# Editing an antibody against a pentatricopeptide repeat protein

The target is a pentatricopeptide repeat-containing protein from Mesangiospermae.

Target sequence: MEMKGLLPSIVTYNSLLRKLCEAGQMKDANNLLNEMSDKKIEPDNVTCNTLINAYCKIGDMESAWKFRNKMLEGGLVQDQFTYKALIHGFCKTREMDKAKELLFETIS

Starting antibody Fv, numbered sequentially along each chain: VH: DVQLQESGPSLVKPSQTLSLTCSVTGDAKNVNAWSWIRKFPGNRLEYMGFVNKEGNTLYNPSLKSRISITRDTSKNQYYLDLNSVTTEDTATYYCANGYLDYWGQGTLVTVSA VL: DIVLTQSPATLSVTPGNSVSLSCRASQSFPEVLHWYQQKSHESPRLLIKYVDERASGIPSRFSGSGSGTDFTLSINSVETEDFGMYFCQQLYGSIKTFGGGTKLEIK

Predicted complex (target, then binder):
């Protein structure tokens, strides 16, 4: 509804989230996620992939996997961006067996 | 906010198909998936599966050949079909979102000859 | 699949006392473990998400803890509105499963 244009939408939240993650401001990104939850705005693929990619880039695979689980929990399907980020992250942290498993999932 | 209401028959005969509707009202544009869950006599909960905005489904393997979850986005309605029911399918059936933080009120379905 | 075993099956408590409810997993998994409350004639209500994070609007007397295979829901100073069923729920892979539940009842 246009009168609700003063309230952030999922597109607005995702844009802000991307900027915070690019700036390395992960605490602020998590605060934004809490705000989304309080407003009953569910994360979508863009939300989850943004966080997964951000954590993979800094090597925090535990947090990346948490958001991959949040993606599945909400009924979202892993897409090419999800697999790419996780595979690169596992390679970077030398968890090659996990990277290989994910690669084979994309091929099948 | 989003509100969920289950509807359908309260009594189904063995071997028939149990068909339920979840009607969604309120601002649901930000909800990505709709789930069905059931509670058996004796208070055991079972996650049955979901359908998401893109039409993808995931079903509990214990139900895989008997369950179908579909949607009609023009009506904001989501459907559960459970084939070939037995008395063991007697339960209270709930619809919910993917995160299971929004639940309908539930509807008791008894399977009896 | 991961089996969640909740104990005890029934817990009798006098209002004002504190209790702990147990959820044990058959194997370790990522800490996607949630707790739900279901009072009589109501739908389940999310209490605790991700082991220890209270859901919105949940009183501070509820808390969660645990890791590995052993998880606990604690209720400090039980109130009369707290009686009902409590379920733990996990996500392993894509499959959500619930524990068998603990019934909290008045002593």
């Amino acid at each position: 509804m246009e009168m609700k244009g003063l309230l952030p939408s999922i597109v607005t939240y995702n844009s802000l989230l991307r900027k915070l993650c690019e700036a390395g401001q992960m605490k602020d990104a998590n605060n934004l996620l809490n705000e989304m939850s309080d407003k009953k705005i569910e994360p979508d693929n863009v939300t989850c992939n943004t966080l997964i990619n951000a954590y993979c880039k800094i090597g925090d695979m535990e947090s990346a996997w948490k958001f991959r689980n949040k993606m599945l929990e909400g009924g979202l399907v892993q897409d090419q961006f999800t697999y790419k980020a996780l595979i690169h992250g596992f390679c970077k942290t030398r968890e090659m067996d996990k990277a290989k498993e994910l690669l084979f999932e994309t091929i099948s | 906010d989003v509100q969920l209401q289950e509807s359908g028959p309260s009594l189904v005969k063995p071997s028939q198909t149990l068909s339920l509707t979840c009607s969604v009202t309120g601002d649901a544009k930000n909800v990505n998936a709709w789930s069905w869950i059931r509670k058996f006599p004796g208070n055991r909960l079972e996650y049955m599966g979901f359908v998401n905005k893109e039409g993808n489904t995931l079903y509990n393997p214990s139900l895989k050949s008997r369950i179908s979850i579909t949607r009609d986005t023009s009506k904001n309605q989501y459907y559960l079909d459970l084939n070939s029911v037995t008395t063991e399918d007697t339960a209270t059936y709930y619809c919910a979102n993917g995160y299971l933080d929004y639940w309908g009120q539930g509807t008791l379905v008894t399977v009896s000859a | 699949d991961i089996v969640l075993t909740q104990s005890p099956a029934t817990l009798s408590v006098t209002p004002g006392n504190s209790v702990s409810l147990s959820c044990r997993a058959s194997q370790s998994f990522p800490e996607v473990l949630h707790w739900y409350q279901q009072k009589s004639h109501e739908s389940p209500r999310l209490l605790i998400k991700y082991v220890d994070e209270r859901a919105s609007g949940i009183p501070s007397r509820f808390s969660g803890s645990g890791s590995g295979t052993d998880f606990t829901l604690s209720i400090n100073s039980v109130e009369t509105e707290d009686f009902g069923m409590y379920f733990c729920q996990q996500l392993y892979g894509s499959i959500k499963t619930f524990g068998g539940g603990t019934k909290l009842e008045i002593k």

Every structure here is a computed model, and every gain, loss or tie in binding is a prediction rather than a measurement.

## 1. VL G93N

Should we worry that VL G93N might wreck binding? No, it is predicted to leave binding alone. VL Gly93, in CDR-L3, only grazes the target's helical residues Arg68 and Leu72. Asparagine offers an amide for hydrogen bonding but finds no steady partner. The starting design remains the running best.

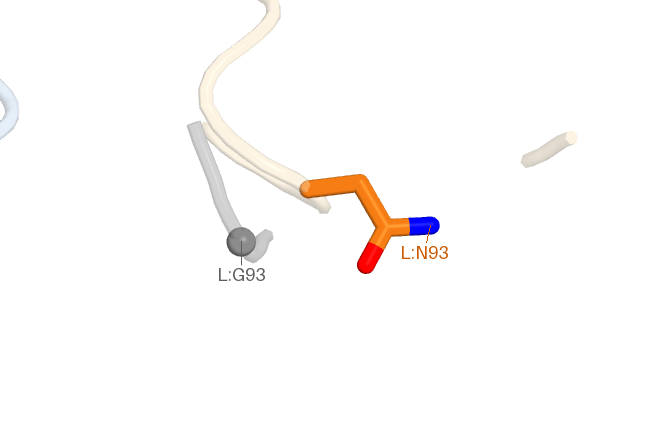
VL G93N, with the old side chain gray and the new one orange; target residues are blue in these close-ups, though none is near enough to appear here. Each close-up shows one of several predicted models, with close polar atoms joined by dashes; a bond that most other predictions lack is treated as absent in the text.

## 2. VH Y102N

Does VH Y102N make a tighter or a looser binder than the running best? Neither; predicted affinity is about the same. VH Tyr102, in CDR-H3, rests against the target's loop residue Lys40, and the shorter asparagine loses that contact. Elsewhere, VH Asn32 gains a hydrogen bond to target Glu42. Either the changes offset each other or the Lys40 contact is worth little. We keep tyrosine.

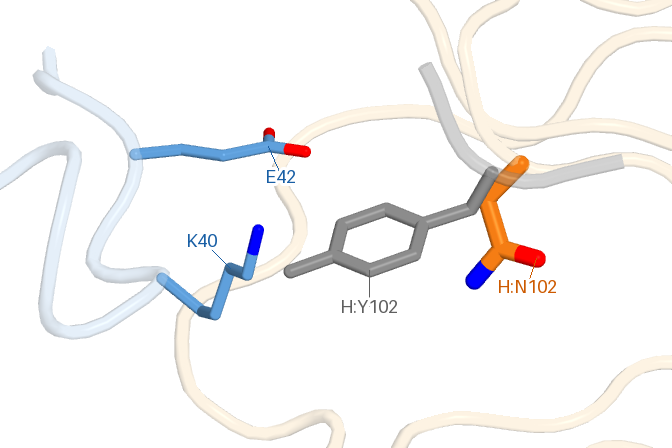
VH Y102N, with target Lys40 and Glu42.

## 3. VH N32W

Is the binder improved by VH N32W? It appears not; the prediction hardly moves. VH Asn32, in CDR-H1, hydrogen-bonds through its backbone to target Glu42, donates a bond to the backbone of target Pro43, and lies against Leu76. Tryptophan keeps the Glu42 and Leu76 contacts but drops the Pro43 bond. The site seems to tolerate a large ring without rewarding it, and the edit is set aside.

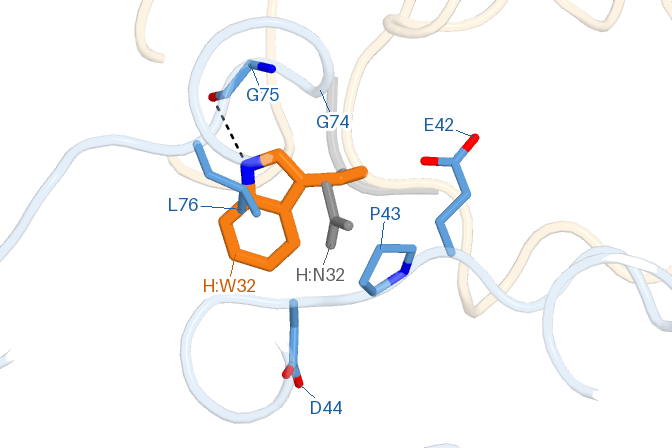
VH N32W, with target Glu42, Pro43, Asp44 and Leu76 among the residues drawn.

## 4. VL P30G

Could VL P30G spoil binding? The models suggest it makes little difference. VL Pro30, in CDR-L1, sits against target Trp65, whereas glycine merely brushes target Asn69. Proline rings often stack well on aromatics, but this pairing appears dispensable. The running best is unchanged.

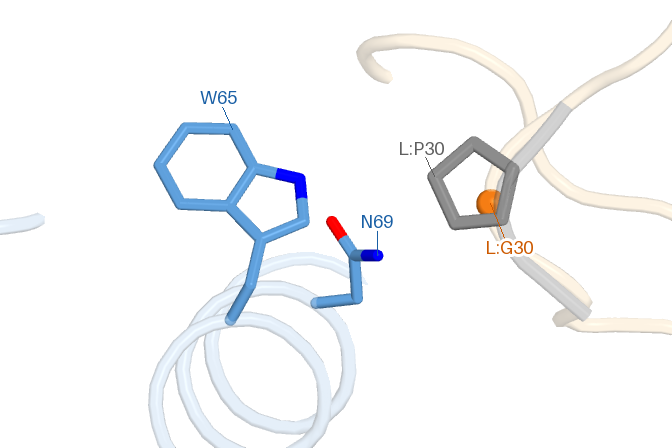
VL P30G, with target Trp65 and Asn69.

## 5. VH G98R

With VH G98R, is the grip tighter or looser? Far looser, by prediction. VH Gly98, in CDR-H3, lightly touches target Glu73 and Gly74 at the end of a helix. With arginine, no reliable bound arrangement emerges, so there are no new contacts to interpret. A positive charge near glutamate may sound attractive, but there is probably no room for the side chain, or the loop needs glycine's flexibility. Glycine stays.

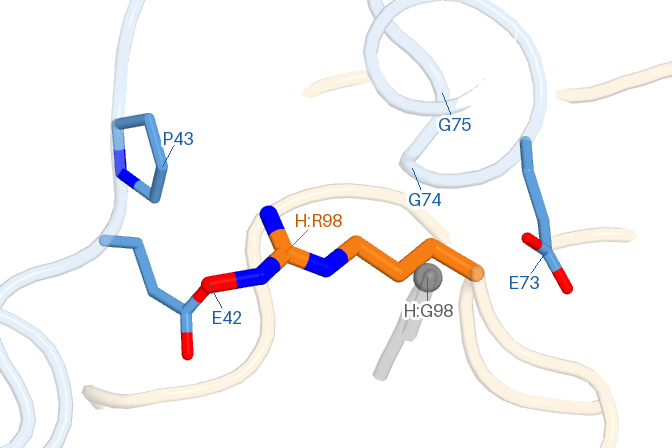
VH G98R, with target Glu42, Pro43, Glu73, Gly74 and Gly75.

## 6. VH Y99K

Does VH Y99K help? It appears not; predicted binding worsens. VH Tyr99, in CDR-H3, spans two parts of the target: Glu42 and Pro43 in a loop, and Lys70, Glu73 and Gly74 in a helix. It also hydrogen-bonds to the Lys70 backbone.

Lysine manages only a glancing touch on Glu73. VH Asn32 also loses its hold on target Glu42 and Leu76, and VL Lys96 loses its bond to the target's Glu73 backbone. A flexible, charged chain seems a poor substitute for a broad ring, even between acidic residues. We keep tyrosine.

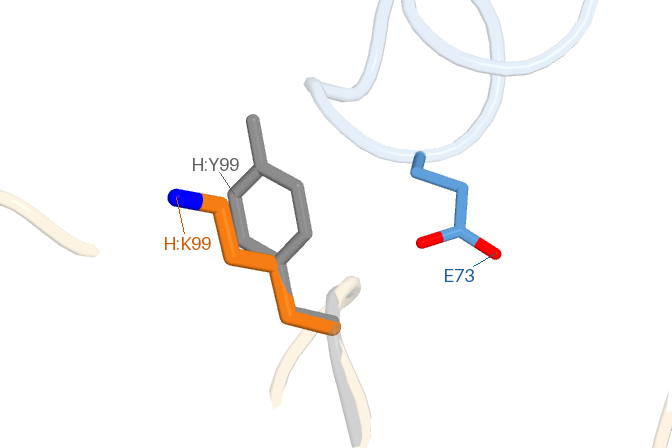
VH Y99K near target Glu73, with the old binder laid onto the new pose.

## 7. VH N97Y

Is there reason to fear VH N97Y? Yes, binding is predicted to worsen. VH Asn97, in CDR-H3, hydrogen-bonds to target Glu42, and the tyrosine variant cannot be placed on the target with confidence. Plausibly the compact amide fits where a long aromatic side chain cannot, though so uncertain a model cannot show this. The starting design still leads.

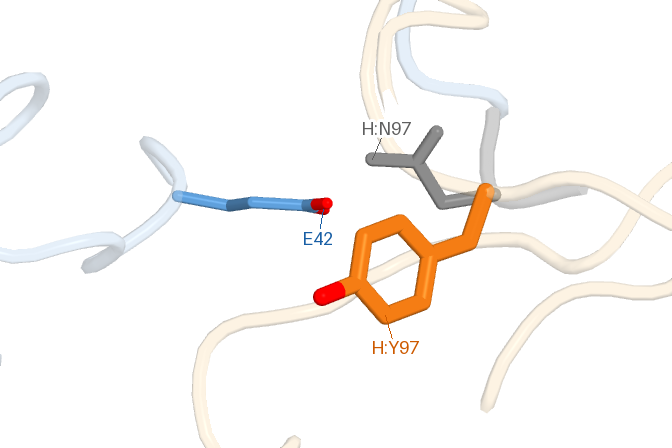
VH N97Y near target Glu42, with the variant laid onto the earlier design's pose.

## 8. VH D27Y

Does VH D27Y tighten or loosen binding? Neither; computed affinity roughly matches the running best. VH Asp27, in CDR-H1, has no lasting contact with the target. Tyrosine reaches target Leu7, a reasonable nonpolar partner, while VH Asn56 slips off target Val77. A new contact need not bring a net gain, and the edit is dropped.

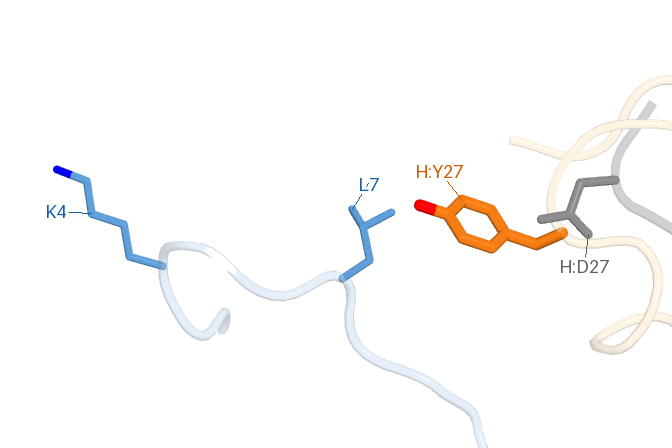
VH D27Y, with target Lys4 and Leu7.

## 9. VH V31I

Is VH V31I an improvement? It appears so; predicted binding strengthens. VH Val31, in CDR-H1, leans on target Glu42, and isoleucine does the same, so the contacts alone do not explain the gain. Perhaps the extra carbon covers the nonpolar stem of the glutamate more fully. This design becomes the running best, and VH Ile31 is carried forward.

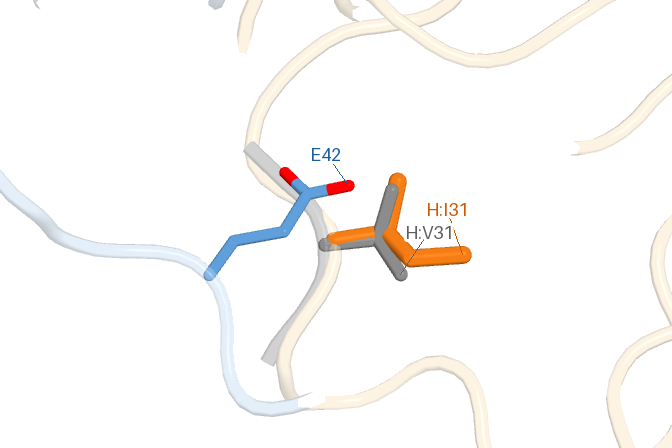
VH V31I, with target Glu42.

## 10. VH Y99V

Might VH Y99V damage binding? Yes, and the predicted loss is large. Where tyrosine fits against both the target's loop and its helix, valine only skims Glu42, Glu73 and Gly74, and it cannot bond to the Lys70 backbone. VH Ile31 also comes away from target Glu42. Being hydrophobic is apparently not enough without the ring's reach. The running best stands.

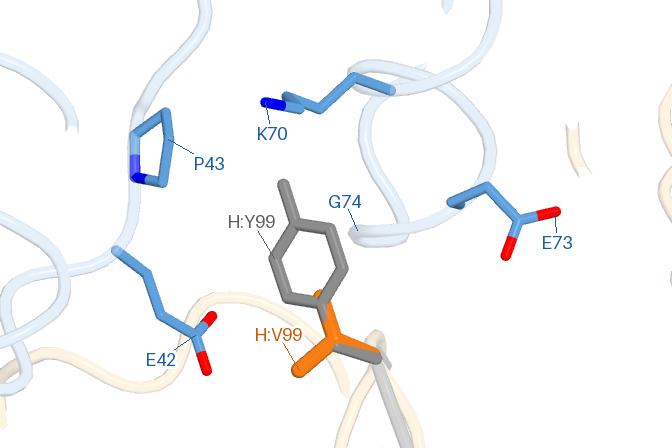
VH Y99V, with target Glu42, Pro43, Lys70, Glu73 and Gly74.

## 11. VH Y99T

Is the VH Y99T variant a tighter or a looser binder? Much looser, the models say. Threonine has a hydroxyl, as tyrosine does, but holds it close to the backbone and makes only faint contact with target Glu73 and Gly74. VH Asn32 stops touching target Leu76, and VL His34 no longer presses on target Glu73.

Charged, nonpolar and polar replacements have now all fared worse, which suggests that the ring's size and shape are what matter. Tyrosine stays.

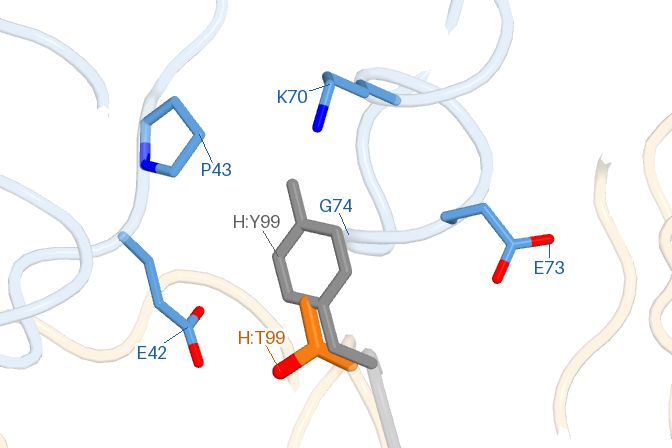
VH Y99T, with target Glu42, Pro43, Lys70, Glu73 and Gly74.

## 12. VH N97Y

Does VH N97Y help now that VH Ile31 is present? It appears not; predicted binding falls sharply. Tyrosine gives up the hydrogen bond to target Glu42 and makes no stable contact of its own. CDR-H1 loosens too: VH Asn30 leaves target Ile41, VH Ile31 leaves Glu42, and VH Asn32 loses the Pro43 backbone.

Contacts do appear elsewhere, from VH Phe50 to target Val77, VL Val32 to Glu73, and the VL Gly93 backbone to Arg68. They seem unable to make up for the weakened hold around Glu42, so asparagine is retained.

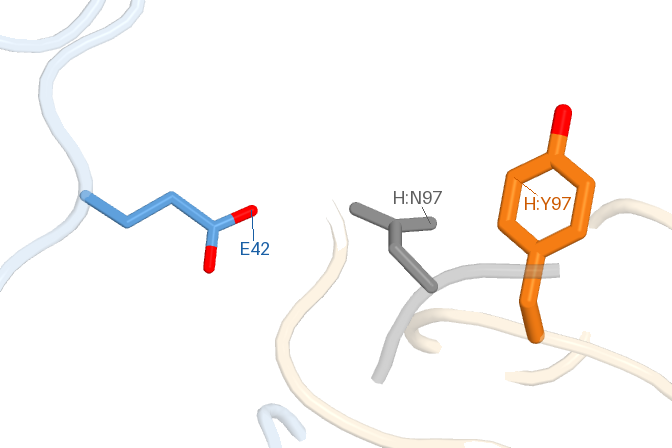
VH N97Y, with target Glu42.

## 13. VH N32V

Should VH N32V make us nervous? No, it is expected to enhance binding. Valine gives up asparagine's hydrogen bond to the target's Pro43 backbone. It keeps the backbone bond to target Glu42 and the contact with Leu76, and now also nestles against Glu42 and Asp44.

Tryptophan, tried before VH Ile31 was present, lost the same Pro43 bond without adding that packing, and only tied. The likely lesson is that a compact, branched side chain fits this spot more snugly. The new running best carries VH V31I/N32V.

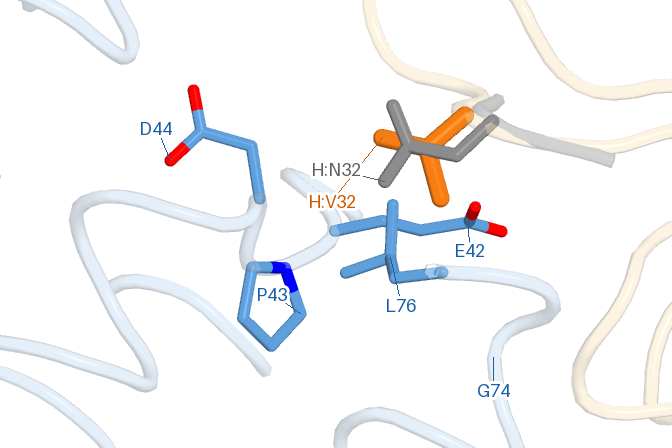
VH N32V, with target Glu42, Pro43, Asp44, Gly74 and Leu76.

## 14. VH N56Q

Against the running best, does VH N56Q bind more tightly or more loosely? Neither, as far as the prediction can tell. VH Asn56, in CDR-H2, lies against the target's loop residue Val77. Glutamine carries the same amide one carbon farther out and keeps the same contact. We stay with asparagine.

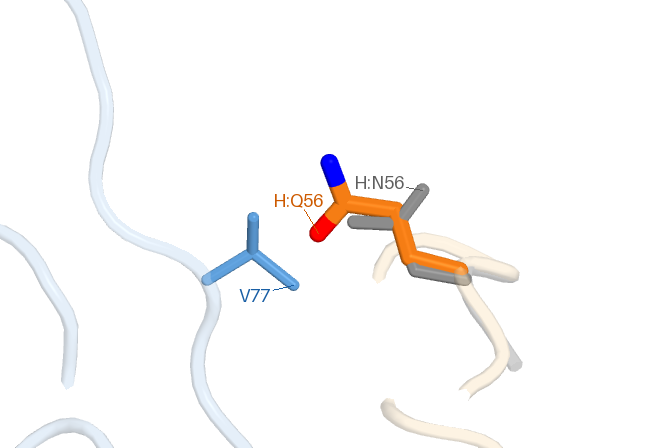
VH N56Q, with target Val77.

## 15. VH E54N

Do we gain anything from VH E54N? It appears not; modelled binding is far worse. VH Glu54, in CDR-H2, only just reaches the target's helical Asn45, and asparagine makes no consistent contact. The antibody also shifts on the target. VH Asn30 loses target Ile41 and its backbone bond with Glu42, and VH Ile31 loses Glu42. Meanwhile VH Phe50 gains target Val77, VL Leu91 gains Asn69, and the VL Gly93 backbone bonds to Arg68.

So faint an original contact does not explain so large a loss. Glutamate's charge or length may help set the binding orientation, and it is kept.

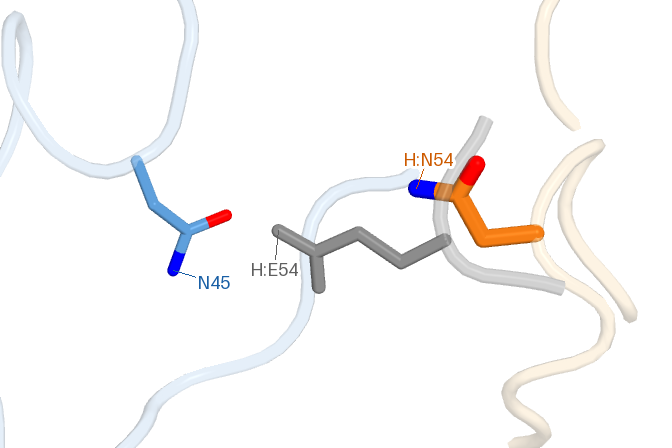
VH E54N, with target Asn45.

## 16. VL I95L

Does VL I95L put binding at risk? No, the computed result is about level. Neither isoleucine nor leucine at this CDR-L3 position stays in touch with the target, so exchanging these similar side chains probably changes little at the interface. The edit is not adopted.

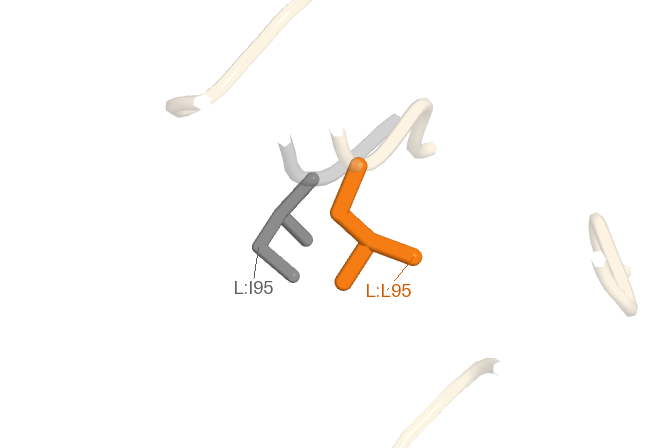
VL I95L, with no target residue near enough to be drawn.

## What the target wants

The best design overall is VH V31I/N32V. It is predicted to bind far better than the starting antibody, with a confidently modelled interface.

Final sequence: VH: DVQLQESGPSLVKPSQTLSLTCSVTGDAKNIVAWSWIRKFPGNRLEYMGFVNKEGNTLYNPSLKSRISITRDTSKNQYYLDLNSVTTEDTATYYCANGYLDYWGQGTLVTVSA VL: DIVLTQSPATLSVTPGNSVSLSCRASQSFPEVLHWYQQKSHESPRLLIKYVDERASGIPSRFSGSGSGTDFTLSINSVETEDFGMYFCQQLYGSIKTFGGGTKLEIK

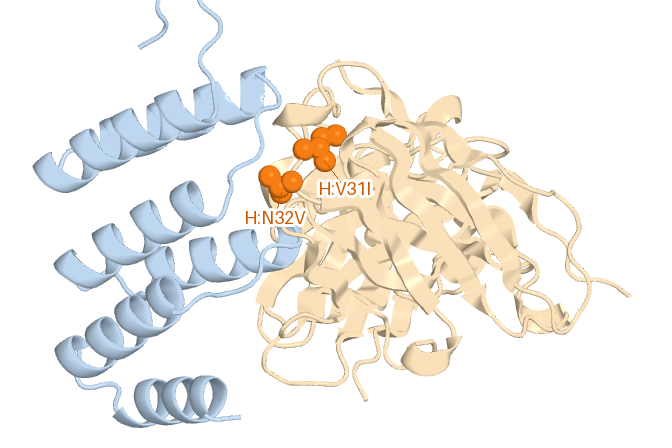
The final complex, with the target pale blue, the binder pale orange, and the side chains that differ from the start as orange spheres.

The predictions favor a close hold on the target loop around Glu42. That means branched, nonpolar side chains at VH Ile31 and Val32, backbone hydrogen bonds from VH Asn30 and Val32, and the small amide of VH Asn97. They also favor the broad ring of VH Tyr99 bridging this loop and the helix bearing Glu73, with glycine beside it at VH 98 and glutamate retained at VH 54.

Other modelled contacts were never tested by an edit. VL His34, Tyr50 and Lys96 offer hydrogen bonds to target Glu73, VL Leu91 covers Leu72 and Glu73, and VL Glu31 forms a salt bridge with Arg68. VH Ala33, Phe50 and Asn52 gather around target Gly75.

The edits tried at VH 27, 56 and 102 and at VL 30, 93 and 95 make little predicted difference. The models argue against bulk at VH 97 or 98, against giving up the ring at VH 99, and against asparagine at VH 54, as well as against counting on new contacts elsewhere to repay a loosened hold on target Glu42.